User: I have an 89-residue minibinder against an aminopeptidase from Gammaproteobacteria.

Target: MKKDKKKVIGETLSDARIQELLTLQPPAGENRAFHILTRAYRTLREDDFSRFMVFYTEAELDLNPCNRSGHYFVDVIARHQHSEPYLRALQAAGHH

Starting binder: NLIDKLLSKAVKEYVEWFNENKPLNEPISLILSKQEKKLDEILDEMVDDAIIFLGLRVPSISEIKLSKKSRKKQKKLLRKEIEKYAKKQ

A model of the two together, with the target as the first chain:
């Protein structure tokens, strides 16, 4: 159909590529865990985000960090359409 | 150049993907309110997001550094793509 156009982006992500997100450094004064979660959320589809959360948890990063404005990550994304699978991945990581 | 063309196509795919998977509400709201300074900051972040999005999926391009001219070009493109969804809302 009209959606069979060849895309620039569509490859399956390797674990190594997903793990590179854990090395991101925030702007000055921003919580590092909040920054990393935000970038992963904005750049990964839900299944890749679930894979990311395994590595994130192994790194013992805060599962619900707070930004400089006092907003918790879970509360920020809960207002977004289509955030439920990402919220489930965060909740599942917290179960351990 | 070829990298600019590749990134421009990736920017279009990123905005489409973002709209389908995440809300564009904040950028659309800023466009409608004409809060240009805040929108410019958000677009700057979104250029960085698009670079990460591309580098995650195309390993040979994982460390793209844009000139000031290229960054401005991609920000203009991002804004144009977001405006398309604002008109359809």
């Amino acid at each position: 159909m009209k959606k069979d156009k060849k895309k620039v982006i569509g490859e399956t992500l390797s674990d190594a590529r997903i793990q590179e997100l854990l090395t991101l450094q925030p702007p000055a004064g921003e919580n590092r865990a909040f920054h990393i979660l935000t970038r992963a959320y904005r750049t990964l589809r839900e299944d890749d985000f679930s894979r990311f959360m395994v590595f994130y948890t192994e790194a013992e990063l805060d599962l619900n960090p707070c930004n400089r404005s006092g907003h918790y990550f879970v509360d920020v994304i809960a207002r977004h359409q289509h955030s439920e699978p990402y919220l489930r991945a965060l909740q599942a990581a917290g179960h351990h | 150049n070829l990298i600019d063309k590749l990134l421009s196509k990736a920017v279009k795919e990123y905005v489409e993907w973002f709209n389908e998977n995440k809300p564009l509400n904040e950028p659309i709201s800023l466009i409608l309110s004409k809060q240009e300074k805040k929108l410019d900051e958000i677009l700057d972040e979104m250029v960085d997001d698009a670079i990460i999005f591309l580098g995650l999926r195309v390993p040979s391009i994982s460390e793209i550094k844009l000139s000031k001219k290229s960054r401005k070009k991609q920000k203009k493109l991002l804004r144009k793509e977001i405006e398309k969804y604002a008109k359809k809302q």

How does it sit?

Reply: It leans on helices 1 and 3. In helix 1, binder E13 meets target K7, V8 and I9, while W17 lies across target residues 42 to 45. In helix 3, binder D49 forms salt bridges with target R39 and R42, L56 rests against target L13, R17 and L21, and R57 hydrogen-bonds to the target's T43 backbone. All structures and binding changes here are computed, not measured.

User: Up, down or flat: how does the binder trial W17->F/P23->F affect binding?

Reply: Up, as predicted, so this becomes the incumbent, the design that further edits build on. The smaller F17 keeps target T43, L44 and R45 but releases R42. Loop residue F23 only grazes target Y41, H80 and Q81, and binder N25 takes over the packing against H80. Binder K22 loses hydrogen bonds, so the contacts do not readily explain the gain.

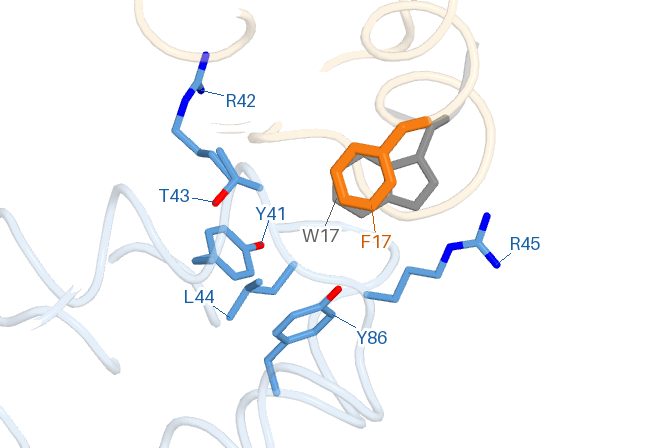
W17->F near target R42, T43, L44 and R45, with the old side chain gray, the new one orange and target residues blue. These views use one predicted model apiece and draw its polar contacts as dashes; the text follows the consensus of the predictions, so the two can differ.

User: True or false: F23->Y/D49->W strengthens binding.

Reply: False; predicted binding gets much weaker, and no reliable placement emerges. Tryptophan cannot replace D49's salt bridges to target R39 and R42, a plausible cause, though Y23 may contribute.

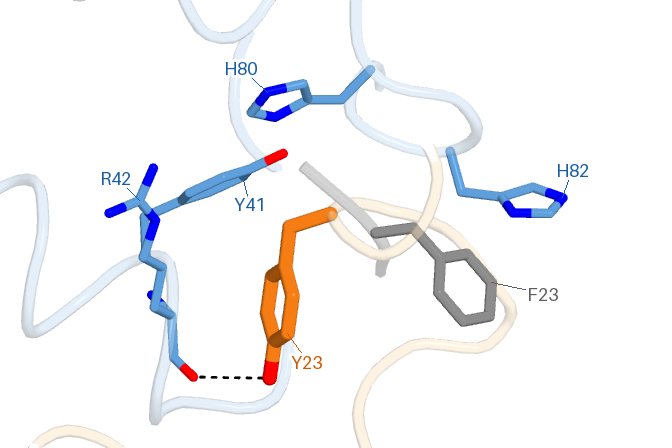
F23->Y near target Y41, R42, H80 and H82.

User: Does E13->L/N21->Q compromise recognition of the target?

Reply: No, predicted recognition is about the same, and the incumbent stays. The binder shifts, with L13 touching target K5 and V8 where glutamate met K7 and I9. Q21 gains a hydrogen bond to target Y86, so gains and losses may cancel.

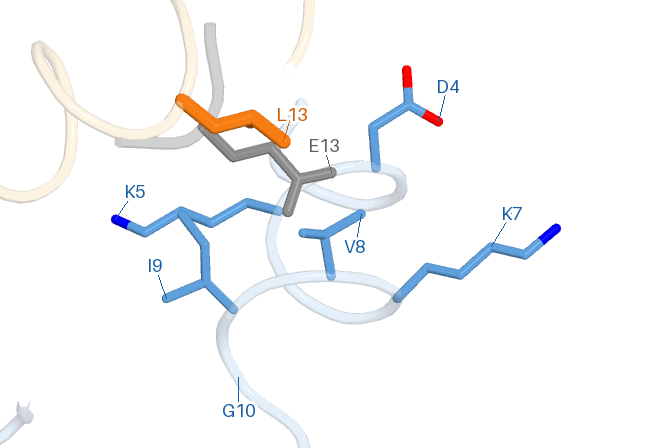
E13->L near target K5, K7, V8 and I9.

User: Estimate whether E13->Y/R57->M improves, impairs or maintains binding.

Reply: It is predicted to impair binding. Y13 keeps target I9 but loses K7, and M57 only brushes I9, whereas arginine lay against target I9 and L13. Thinner packing along this target loop may be responsible.

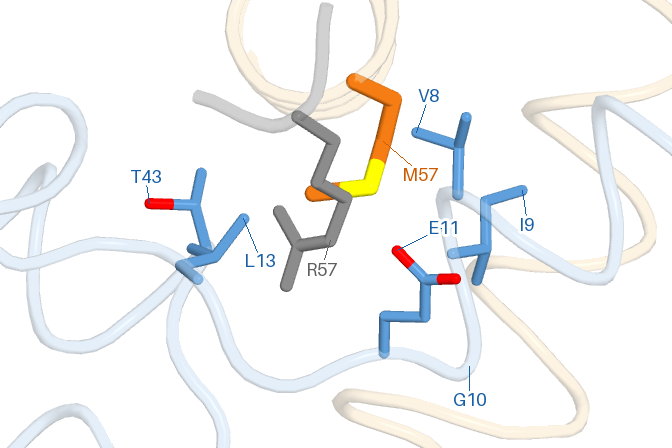
R57->M near target I9, L13 and T43.

User: Is binding up, down or flat with D48->Q/F53->L?

Reply: Down, in the prediction. Q48 settles against target R39 and L53 still meets target I9, but binder Y14 loses its hydrogen bond to the target's R42 backbone and F17 leaves target T43. These helix 3 edits may disturb how helix 1 sits.

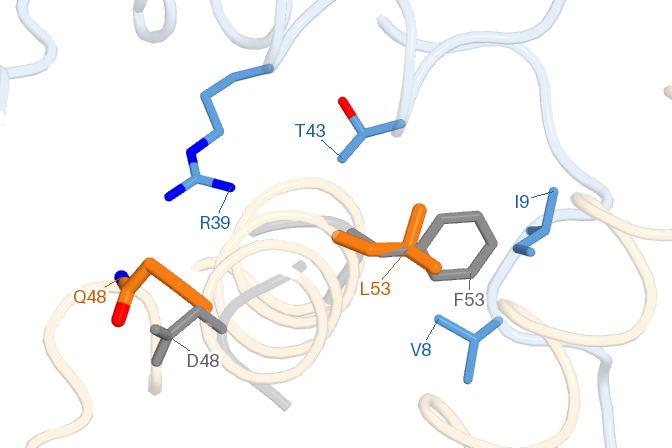
D48->Q/F53->L near target V8, I9, R39 and T43.

User: True or false: E45->N/F53->Y strengthens binding.

Reply: True, predicted binding improves, and both edits enter the incumbent. Their own contacts hardly change: N45 skims target R39 and Y53 stays on target I9. The backbone of binder G55 gains a hydrogen bond to target R17, suggesting an indirect benefit that cannot be assigned to either edit alone.

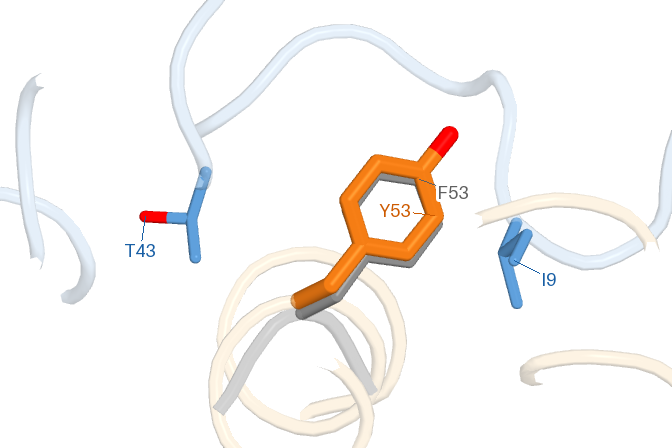
F53->Y near target I9 and T43.

User: Does A10->L/F18->W compromise recognition?

Reply: Yes, modelled recognition suffers. L10 reaches target V8 and I9, but binder K9, E13 and Y53 lose packing there, perhaps crowded out. W18 finds no lasting contact where phenylalanine grazed target R42.

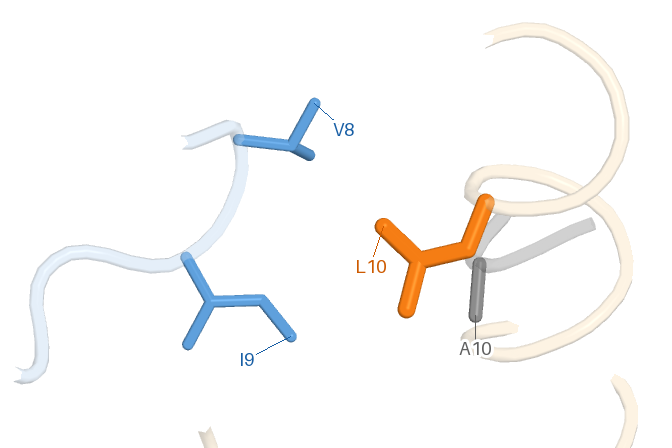
A10->L near target V8 and I9.

User: Would Y53->Q/R57->K improve, impair or maintain binding?

Reply: It is expected to impair binding severely, and the binder cannot be placed with confidence. Y53 and R57 both lay on target I9, with R57 also bonding to the target's T43 backbone. Glutamine lacks the ring and lysine the broad guanidinium group, and either loss could matter.

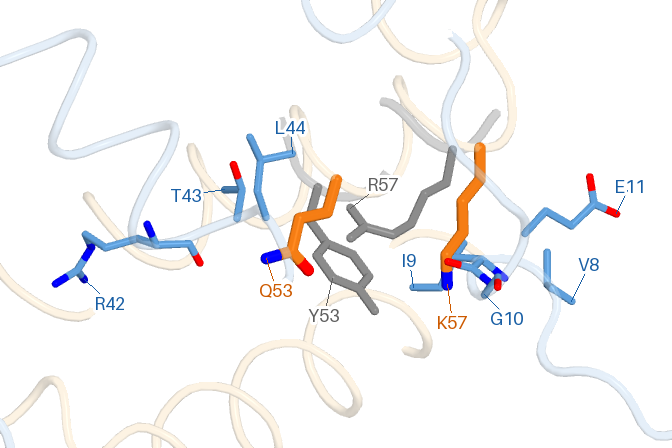
Y53->Q/R57->K laid onto the earlier design's pose, near target I9, G10 and T43.

User: Up, down or flat for F17->P/R57->V?

Reply: Far down, by prediction. P17 gives up the ring's contacts with target T43, L44 and R45, and proline may distort helix 1. The short V57 keeps target I9 but loses L13 and the T43 hydrogen bond.

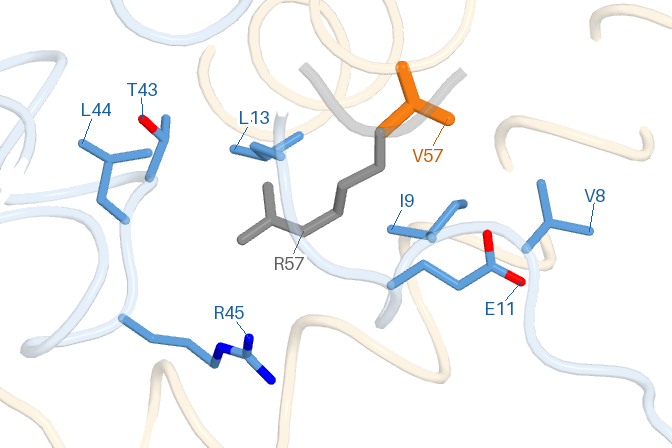
R57->V near target I9, L13 and T43.

User: True or false: K9->L/R57->K strengthens binding.

Reply: False; computed binding is much weaker. L9 loses hold of target V8. K57 still lies against target I9 and L13 but misses the T43 backbone bond, suggesting that positive charge alone cannot replace arginine, although the edit at binder position 9 may share the cost.

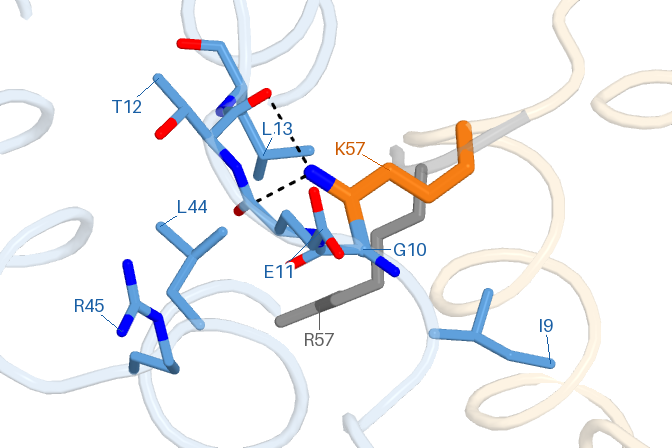
R57->K near target I9, G10 and L13.

User: Does N21->E/F23->D compromise recognition?

Reply: No, predicted recognition improves greatly, making this the incumbent. Where F23 lay on target Y41 and R42, D23 meets target H80 and hydrogen-bonds to the Q81 backbone. Binder E21 and K22 both gain hydrogen bonds to target Y86. Carboxylates are good acceptors, and the new bonding apparently outweighs E21's closeness to the like-charged target E46.

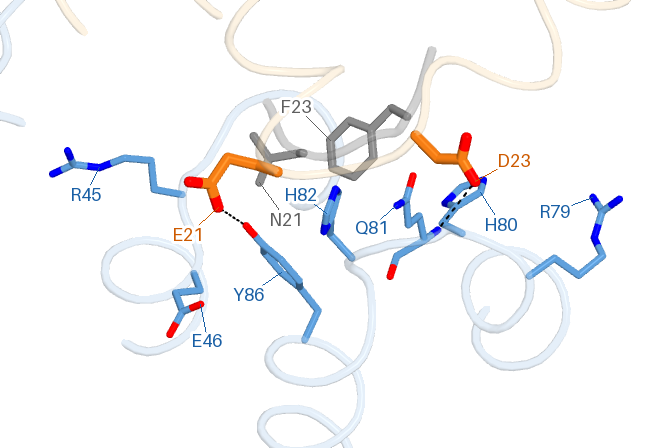
N21->E/F23->D near target E46, H80, Q81 and Y86.

User: Estimate whether L6->V/F17->K improves, impairs or maintains binding.

Reply: It sharply impairs predicted binding, leaving no dependable model of the complex. L6 only brushed target I9, while F17 covered target T43, L44 and R45. Swapping that ring for a positive charge near target arginines seems the likelier problem.

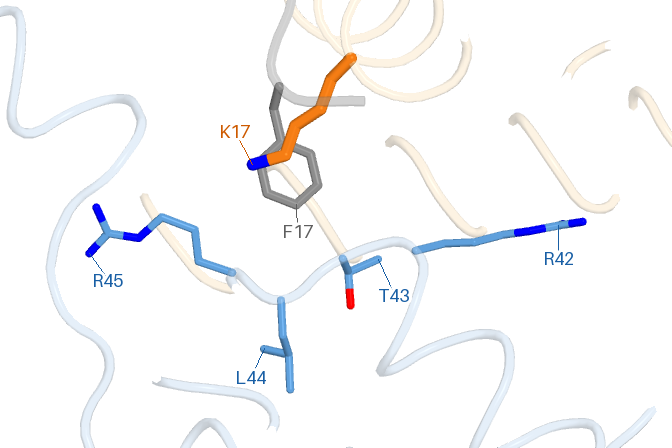
F17->K near target R42, T43, L44 and R45.

User: Does L56->D/R57->V send binding up, down or leave it flat?

Reply: Far down in the prediction, with the binder's position uncertain. Aspartate puts a charge where L56 nestled against target R17 and L21, and valine cannot supply R57's side-chain hydrogen bonding. Both probably hurt.

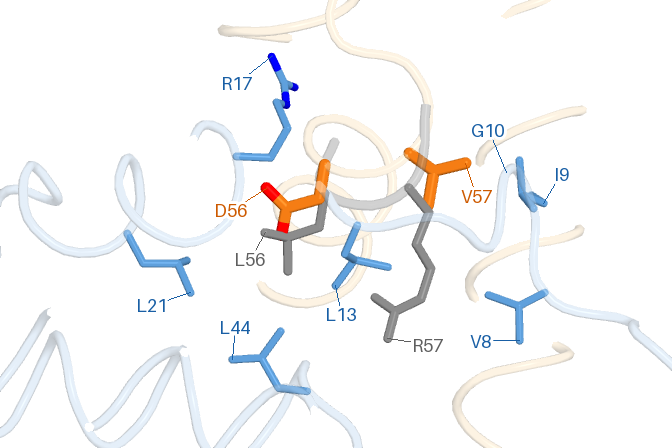
L56->D/R57->V laid onto the earlier design's pose, near target G10, L13, R17 and L21.

User: True or false: F18->Y/L56->Y strengthens binding.

Reply: False; expected binding falls steeply, and no convincing arrangement is found. F18 rested on target R42, and L56 on target R17 and L21. The added hydroxyls or bulk may not fit, but there are no trustworthy new contacts to check.

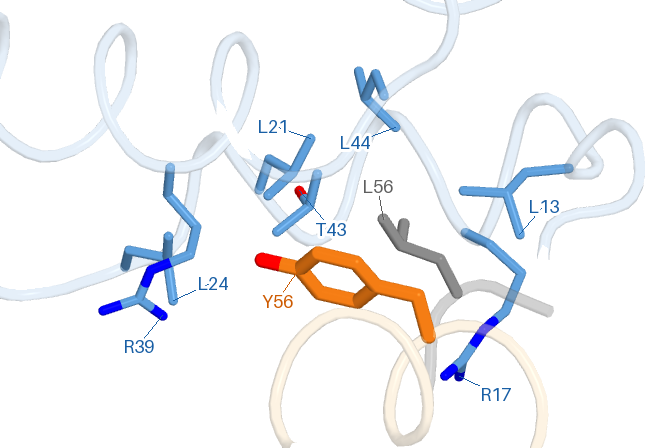
L56->Y near target L13, R17, L21 and L24.

User: Does F17->Y/D23->Y compromise recognition?

Reply: Yes, predicted recognition is badly compromised. Y17 leaves target T43, L44 and R45 for I9, while Y23 trades target H80 and Q81 for R42. Binder E21 picks up H80 and Q81, but K22 and N45 lose hydrogen bonds, so the rearrangement seems a poor exchange.

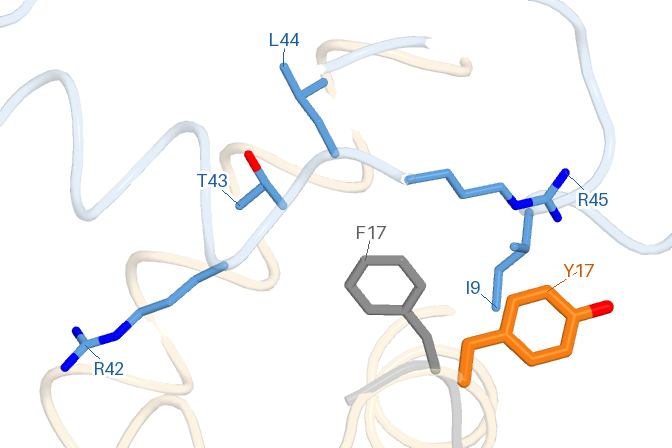
F17->Y near target I9, T43, L44 and R45.

User: Is E16->D/R57->T likely to improve, impair or maintain binding?

Reply: The prediction is impaired binding. Binder position 16 makes no stable contact either way. T57 just reaches target L13, losing G10 and the T43 backbone bond. That points to position 57, though aspartate may also weaken helix 1.

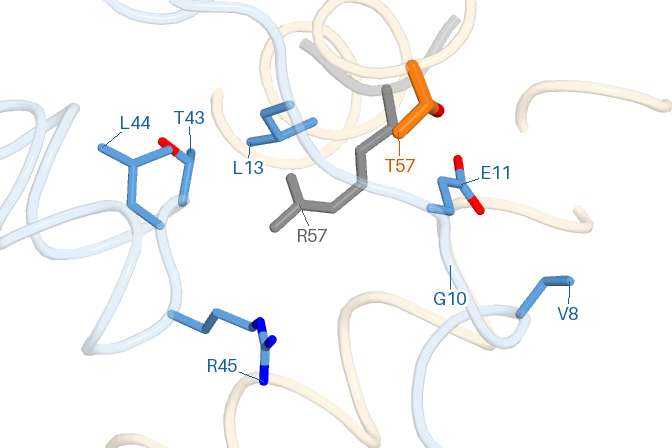
R57->T near target G10, L13 and T43.

User: Up, down or flat for E16->M/L56->W?

Reply: Predicted binding goes far down. M16 has no lasting contact, and W56 adds target L13 to R17 and L21. However, binder E13, K22 and N45 lose contacts with target I9, Y86 and R39, respectively. The large ring may unsettle the wider interface.

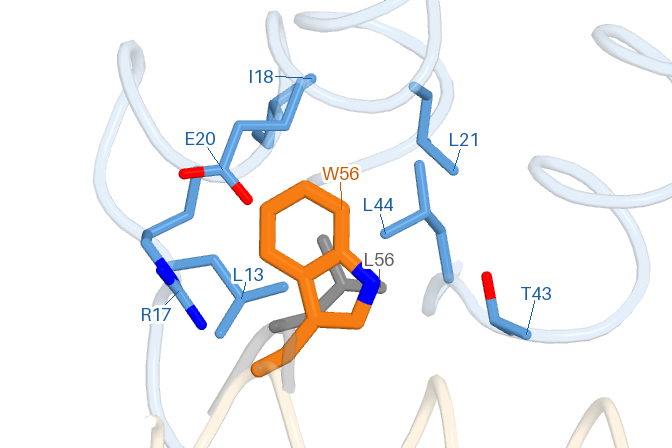
L56->W near target L13, R17 and L21.

User: Which design comes out best?

Reply: The incumbent from the N21->E/F23->D trial, predicted to bind far better than the start, with a confidently modelled interface. Relative to the start, it carries W17->F/N21->E/P23->D/E45->N/F53->Y.

Final binder: NLIDKLLSKAVKEYVEFFNEEKDLNEPISLILSKQEKKLDEILDNMVDDAIIYLGLRVPSISEIKLSKKSRKKQKKLLRKEIEKYAKKQ

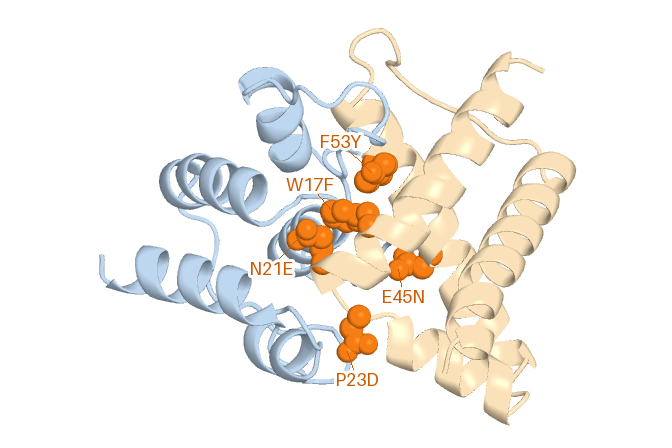
The whole final complex, with the target pale blue, the binder pale orange and side chains that differ from the start as orange spheres.

User: What does this target want from a binder?

Reply: Edits come in pairs, so preferences at single positions are inferences. Along binder helix 1 and the following loop, the predictions favor phenylalanine at 17 against target T43, L44 and R45, and a polar E21, K22, D23 cluster hydrogen-bonding to target Y86 and nearby backbone.

In binder helix 3, they favor acids at 48 and 49 facing target R39, with D49 also engaging target R42. They also favor a medium-sized hydrophobic leucine at 56 against target R17 and L21, and arginine at 57 to reach the target's T43 backbone. Binder N45 and Y53 are favored as a pair.

They argue against replacing binder R57, even with lysine, and against proline, lysine or tyrosine at 17, tyrosine at 23, and aspartate or large rings at 56. Extra local packing does not appear to pay when contacts elsewhere are lost.